The target was a tail assembly chaperone from Carnobacterium.

Target sequence: MLELNTGSKTFEVKFNLKALMKVNSEFSNIENGKSNDDGASVAYVQLLTGNDKTLVDVIKLCANPKVSESEVEQAIENYVEGNSDNEEAYKEFFNLIIEEFKNSRFFGKKAKDIQAQMTKQKEMILAQDPQTEKSKEKLDSMEYILTLMKQEK

Starting minibinder sequence: MSEKELKKEVKELRDEFKKFLRILKRNLKEFEDKKNDKEISAQIKEVIKEVEKAAKEIEKGNLSFKEIIKSLKQQISKLLSAIFQLLMVWMNS

The predicted pose of the binder on its target:
């Protein structure tokens, strides 16, 4: 359980089913006017790549009770400043959020599913003969992202 | 962190930025050639415009090495997110 403090109030960051629905609504790709319902996977990769806005947005969507964007920002600042002797405090906080994501029975399933899907797709490309320059670029991109997914941070 | 270490990191991040920008542009061209979702194309083009604008600001020389590193990491994150978006759409096709 991750609890944060804005100075005037405290909130929990819960990666529950309700939060998953909100993340899917906010982050899903819209293709030809229809949701791909992949928002958790999109948010996951954005977190893995260090997207600050996604960090704030995901915390806000997972907050109980509800908080504003500025309250999330203040809570993150308070956490980092409370660890002012640690130059890596923000990075470590970021990793705490990613671990809560991965440890959720709801979000963690999405993280495992996208990793498995990318692994399978990578294997399918590798089985093609011959591989084109374009398929090699896709393999390189997939491998980079898969490496981020497998890293413990 | 020494100024020498910061300069080395800036160089490495600039190289990564150029690499991912090239990959994104090629993936966008392939996407436009095979699919005609104009909203996704416009979103990716806006990302490219934003990261190229940030790169120009970095080249003006008004930023410290630490500020350059922070900006490059932000732009690389945007590039990787856009590459993943196109990859997700491609995997679902």
């Amino acid at each position: 359980m991750l609890e944060l403090n804005t100075g005037s109030k405290t909130f929990e960051v819960k990666f529950n089913l309700k939060a998953l629905m909100k993340v899917n609504s906010e982050f899903s790709n819209i293709e030809n006017g229809k949701s791909n319902d992949d928002g958790a996977s999109v948010a996951y990769v954005q977190l893995l790549t260090g997207n600050d806005k996604t960090l704030v947005d995901v915390i806000k969507l997972c907050a109980n009770p509800k908080v504003s964007e500025s309250e999330v920002e203040q809570a993150i600042e308070n956490y980092v400043e409370g660890n002012s002797d640690n130059e890596e405090a923000y990075k470590e906080f970021f990793n705490l959020i990613i671990e809560e994501f991965k440890n959720s029975r709801f979000f963690g399933k999405k993280a495992k599913d996208i990793q498995a899907q990318m692994t399978k797709q990578k294997e399918m490309i590798l089985a093609q003969d011959p591989q084109t320059e374009k398929s090699k670029e896709k393999l390189d991109s997939m491998e980079y992202i898969l490496t981020l997914m497998k890293q413990e941070k | 962190m020494s100024e020498k270490e910061l300069k080395k990191e800036v160089k490495e991040l600039r190289d990564e930025f150029k690499k991912f920008l090239r990959i994104l542009k090629r993936n966008l061209k392939e996407f436009e050639d095979k699919k005609n979702d104009k909203e996704i194309s416009a979103q990716i083009k806006e990302v490219i415009k934003e990261v190229e604008k940030a790169a120009k600001e970095i080249e003006k020389g008004n930023l410290s090495f630490k500020e350059i590193i922070k900006s490059l990491k932000q732009q690389i994150s945007k590039l990787l997110s856009a590459i993943f978006q196109l990859l997700m759409v491609w995997m679902n096709s």

All structures and all changes in binding were computed, and none was checked by experiment.

Variant 1 combined the binder edits p.Arg26Lys and p.Ile40Phe, and the predicted effect was strongly negative. In helix 1, lysine kept arginine's salt bridge to target Glu137 but no longer packed against it. In helix 2, the bulkier Phe40 lay against target Asn29, whereas isoleucine had touched target Glu31. Either change in fit may have been costly, and the starting design remained the baseline.

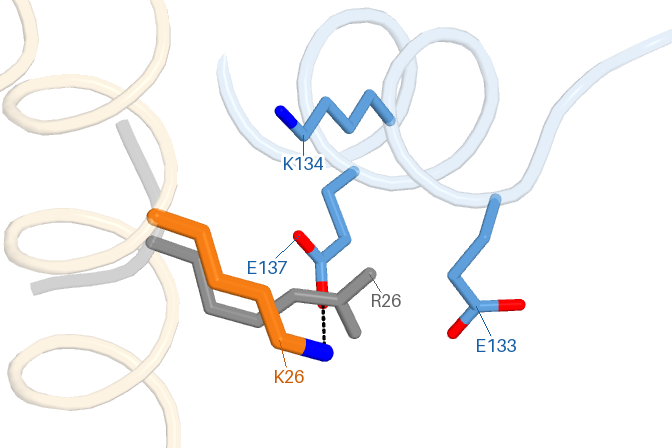
The p.Arg26Lys edit near target Glu133, Lys134 and Glu137, with the old side chain gray, the new one orange and target residues blue. The close-ups each come from a single predicted structure, whose polar contacts are dashed; the text counts only contacts that most of the models share.

Variant 2, with p.Trp90Ala and p.Met91Gln in helix 3, was predicted to bind much worse and could not be placed reliably on the target. Trp90 had covered target Ile125, Lys138 and Met142, while Met91 had rested against target Gln117, Met118, Gln121 and Met142. Removing so much nonpolar surface from a methionine-rich patch was a plausible cause.

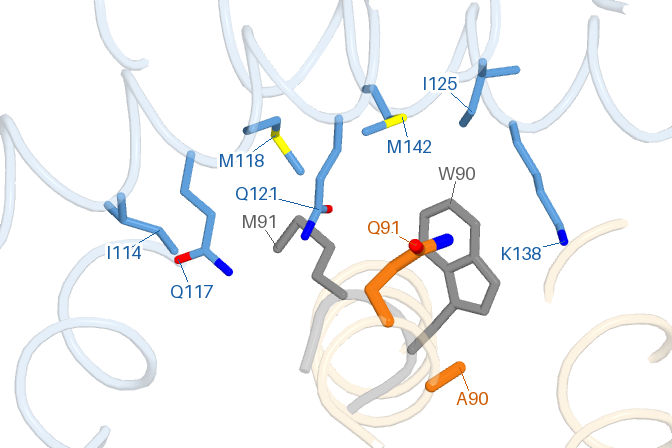
The p.Trp90Ala and p.Met91Gln edits with target Met118, Gln121, Ile125 and Met142.

Variant 3 carried p.Arg26Gln and p.Leu80Phe, a pair predicted to be highly damaging. Neutral Gln26 gave up target Glu137 and leaned on target Lys134. In helix 3, Phe80 touched target Thr49 and Tyr144 as leucine had, but binder Phe20 lost its contact with that tyrosine, perhaps crowded out by the added ring.

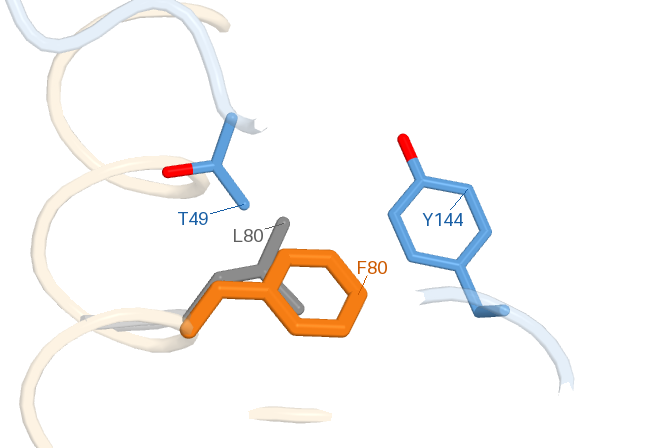
The p.Leu80Phe edit beside target Thr49 and Tyr144.

For variant 4, p.Phe20Leu with p.Met91Arg, the predicted effect was strongly negative, and no dependable binding arrangement emerged. The first edit removed the helix 1 ring that had packed against target Tyr144. The second put a charge where methionine had met target Met118 and Met142, probably a poor setting for it.

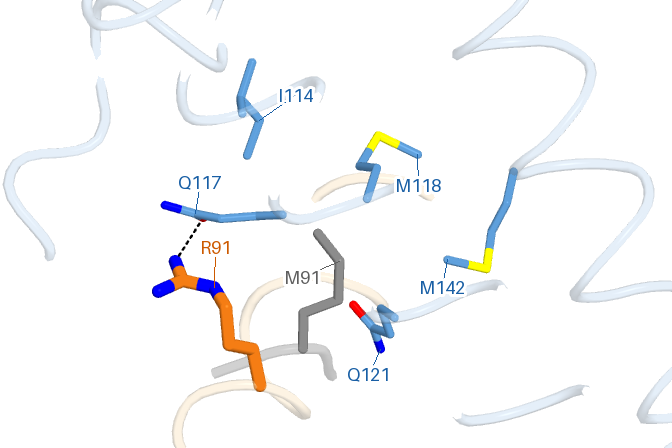
The p.Met91Arg edit among target Gln117, Met118, Gln121 and Met142.

Variant 5 introduced p.Gly61Ser and p.Gln85Arg and was predicted to bind better, so it became the baseline. Binder position 61, in a loop, had no lasting target contact before or after. In helix 3, Arg85 kept glutamine's hydrogen bond to target Asn29, added one to the backbone of target Phe27, and packed against target Asn29 and Val42. Its reach and hydrogen-bond donors made it the likelier contributor. Binder Gln74 also gained hydrogen bonds to the target backbone at Gly50 and Asp52.

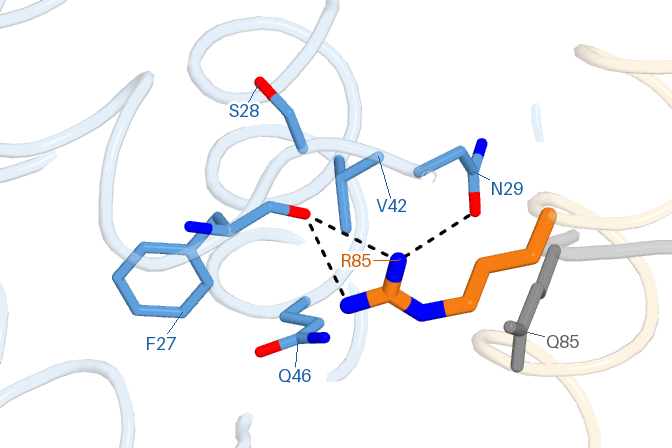
The p.Gln85Arg edit near target Phe27, Asn29 and Val42.

Variant 6 paired p.Arg26Ile with p.Arg85His and was predicted to be very damaging. Ile26 still packed against target Glu137 but could not replace the salt bridges to it and to target Glu133. His85 held on to target Asn29 but lost Phe27 and Val42, apparently being too short to reach them.

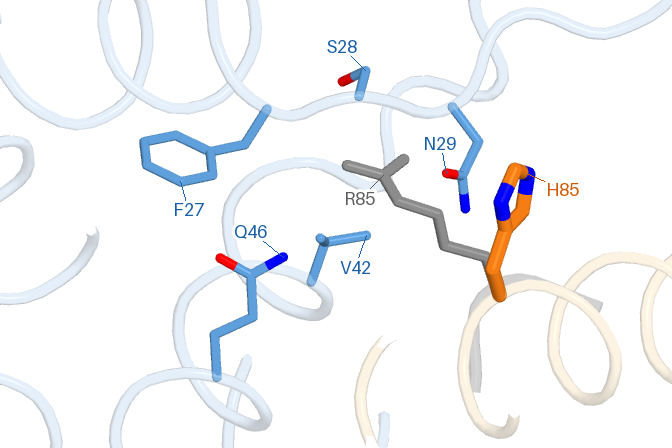
The p.Arg85His edit near target Phe27, Asn29 and Val42.

With p.Lys19Asn and p.Arg85Met, variant 7 was predicted to bind far worse. In helix 1, Asn19 lost the salt bridge that lysine had made to target Asp140. Met85 retained only packing against target Asn29. Methionine is long but has no side-chain hydrogen-bond donor, which suggested that length alone was insufficient here.

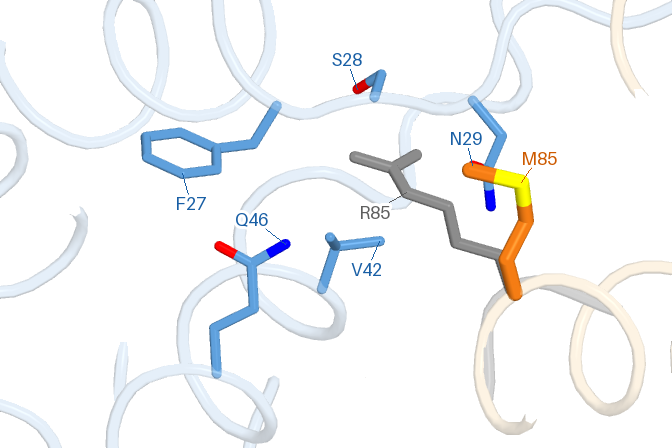
The p.Arg85Met edit with target Phe27, Asn29 and Val42.

Variant 8 brought p.Arg26His and p.Met88Leu, which were predicted to be advantageous and entered the baseline. His26 exchanged the salt bridges to target Glu133 and Glu137 for a hydrogen bond to Glu137, while still packing against it. A salt bridge was evidently dispensable at this position. In helix 3, Leu88 kept methionine's contact with target Asp38, but that with target Ile114 was not seen in this model. The contacts did not readily explain the gain.

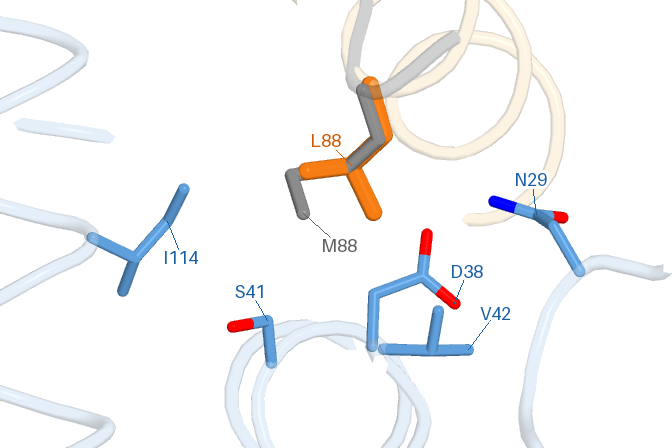
The p.Met88Leu edit near target Asp38, Ser41, Val42 and Ile114.

In variant 9, p.Arg22Gln and p.Phe84Leu had a large negative predicted effect. Gln22, in helix 1, lost arginine's salt bridge to target Glu137. In helix 3, Phe84 had filled a mostly hydrophobic pocket formed by target Ser41, Val42, Val45, Ile114, Met118 and Ile145. Leucine reached only Val45 and Ile145 and probably left the pocket underfilled. New hydrogen bonds from binder Ser77 and Ser81 did not compensate.

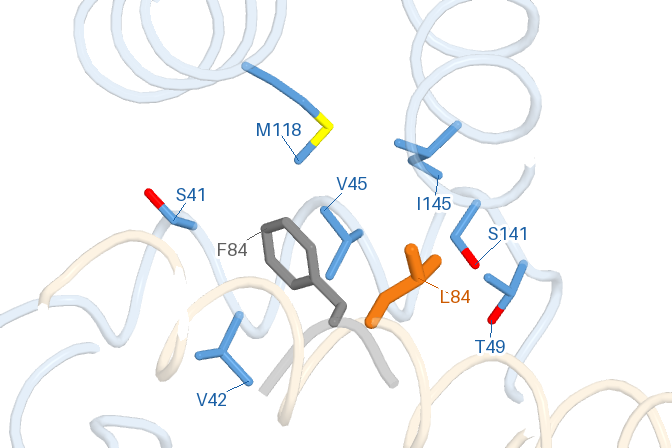
The p.Phe84Leu edit among target Val42, Val45, Met118 and Ile145.

Variant 10 contained p.Lys70His and p.Trp90Ile, and the predicted effect was positive, making it the baseline. In helix 3, Lys70 had only grazed target Asp52, whereas histidine hydrogen-bonded to it. Ile90 made no persistent contact, giving up tryptophan's packing against target Gln121, Ile125 and Lys138. Meanwhile, binder Phe20 gained contact with target Ser141, and binder Leu87 replaced Met91 against target Met118. The large ring was thus not essential, which pointed toward the Met91 edit in variant 2, although alanine might also have been less acceptable than isoleucine.

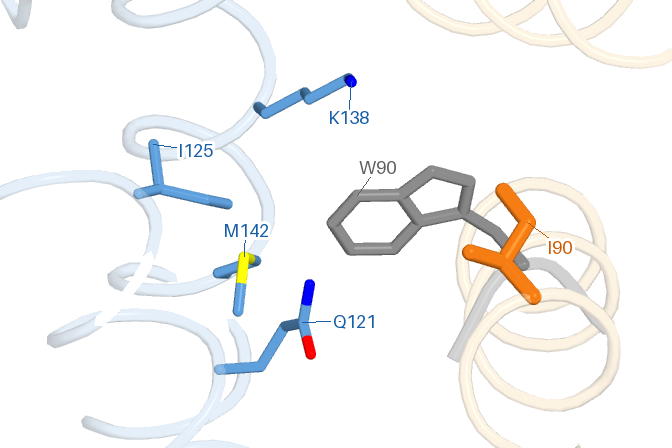
The p.Trp90Ile edit near target Gln121, Ile125, Lys138 and Met142.

Variant 11, carrying p.Gln74Asp and p.Leu87Phe in helix 3, was predicted to bind much worse, and its position on the target was uncertain. Gln74 had hydrogen-bonded to the target backbone at Gly50 and Asp52, and to the Asp52 side chain. Aspartate lacks glutamine's donor group and would face a like charge. Phenylalanine may also have been too bulky for the space Leu87 had occupied against target Met118 and Met142.

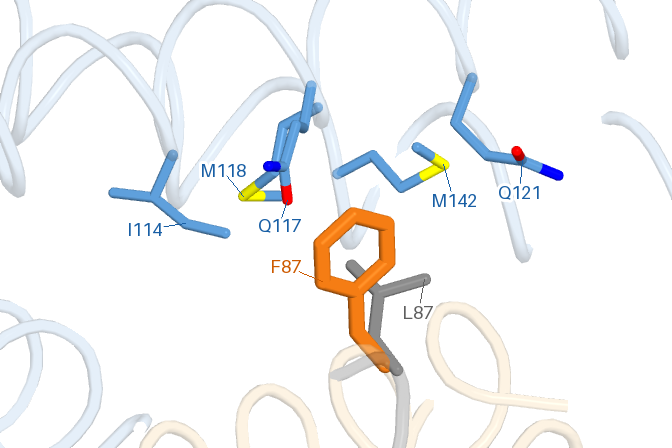
The p.Leu87Phe edit beside target Ile114, Met118 and Met142.

The edits of variant 12, p.His70Ile and p.Ser77Ala, were predicted to be severely damaging. Ile70 lost the hydrogen bond to target Asp52. Further along helix 3, Ala77 still touched target Thr49, but lacked serine's hydrogen bond to it and its packing against target Asn51. Binder Gln74, between the edits, lost its bonds to the target backbone, suggesting that these polar contacts supported one another.

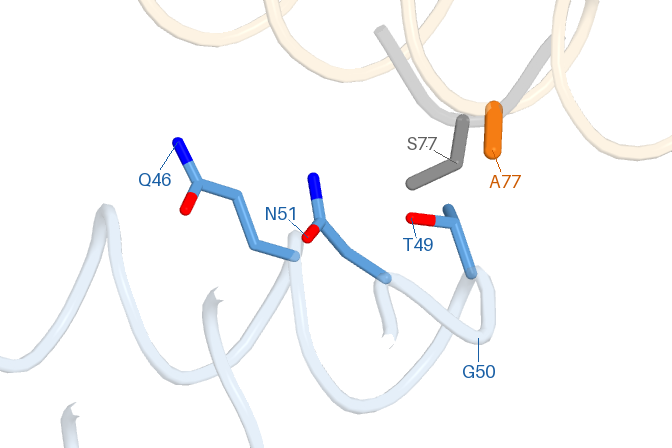
The p.Ser77Ala edit near target Thr49, Gly50 and Asn51.

Variant 13 combined p.Lys35Glu and p.Leu80Ser and was predicted to bind worse. Lys35, in a binder loop, had made only marginal contact with target Glu31, and glutamate made no stable contact, possibly because of charge repulsion. Small, polar Ser80 merely brushed target Thr49, Tyr144 and Ile145, so leucine's packing was largely gone. Together with variant 3, this hinted that a medium-sized hydrophobic residue suited the site.

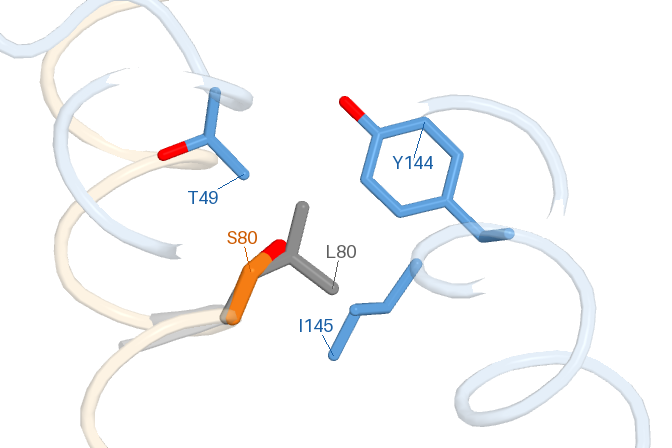
The p.Leu80Ser edit with target Thr49, Tyr144 and Ile145.

For variant 14, p.Lys73Gln with p.Arg85Ile, the predicted effect was strongly negative, and modelling yielded no trustworthy complex. Lys73, in helix 3, had hardly touched target Thr49. Losing Arg85 was the likelier cause, since a short, nonpolar side chain could not supply its hydrogen bonds to target Phe27 and Asn29.

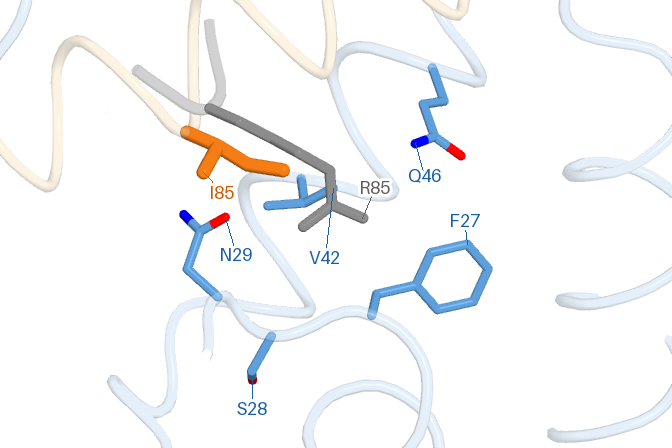
The p.Arg85Ile edit, overlaid on the baseline's pose, near target Phe27, Asn29 and Val42.

Variant 15 carried p.Ile23Tyr and p.Phe84Tyr and was predicted to bind far worse, with no reliable placement on the target. Tyr23 added considerable bulk in helix 1, where isoleucine had packed against target Glu137. Tyr84 would have brought a hydroxyl into the pocket around target Val45, Ile114 and Ile145, where burying it could be costly. Either edit might have been responsible.

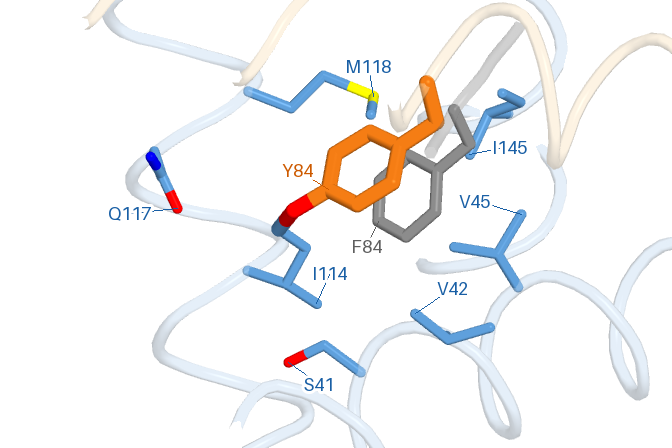
The p.Phe84Tyr edit among target Val42, Val45, Ile114, Met118 and Ile145.

The best design overall was variant 10, which carried p.Arg26His, p.Gly61Ser, p.Lys70His, p.Gln85Arg, p.Met88Leu and p.Trp90Ile. It was predicted to bind far better than the starting design, with a confidently modelled interface.

Final minibinder sequence: MSEKELKKEVKELRDEFKKFLRILKHNLKEFEDKKNDKEISAQIKEVIKEVEKAAKEIEKSNLSFKEIIHSLKQQISKLLSAIFRLLLVIMNS

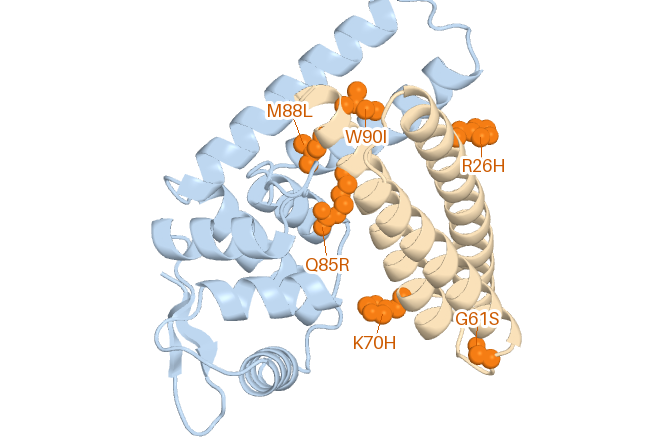
The final complex, with the target pale blue, the binder pale orange and the side chains that differ from the start as orange spheres.

Because edits were always tested in pairs, the preferences of single positions remained inferences. The predictions favored a closely fitted nonpolar face on binder helix 3. Phe84 filled the target's hydrophobic pocket, Leu80 lay against target Thr49 and Tyr144, Leu87 against target Met118 and Met142, and Leu88 against target Asp38, Ser41 and Ile114. Met91 packed against target Gln117 and Gln121, while position 90 needed no aromatic ring.

Around this core, the predictions favored well-placed hydrogen-bond donors: a long Arg85 for the target backbone at Phe27 and for target Asn29, and His70, Gln74 and Ser77 for the target stretch from Thr49 to Asp52. From helix 1, they favored aromatic Phe20 against target Tyr144, positive Lys19 and Arg22 toward target Asp140 and Glu137, and Ile23 and His26 against that same glutamate.

The predictions argued against shrinking Phe84 or giving it a hydroxyl, adding bulk at binder positions 23, 40, 80 or 87, and putting polar or charged side chains at 80 or 91. They also disfavored replacing Arg85, removing the donors at 70, 74 and 77, and placing acidic residues opposite target Glu31 or Asp52.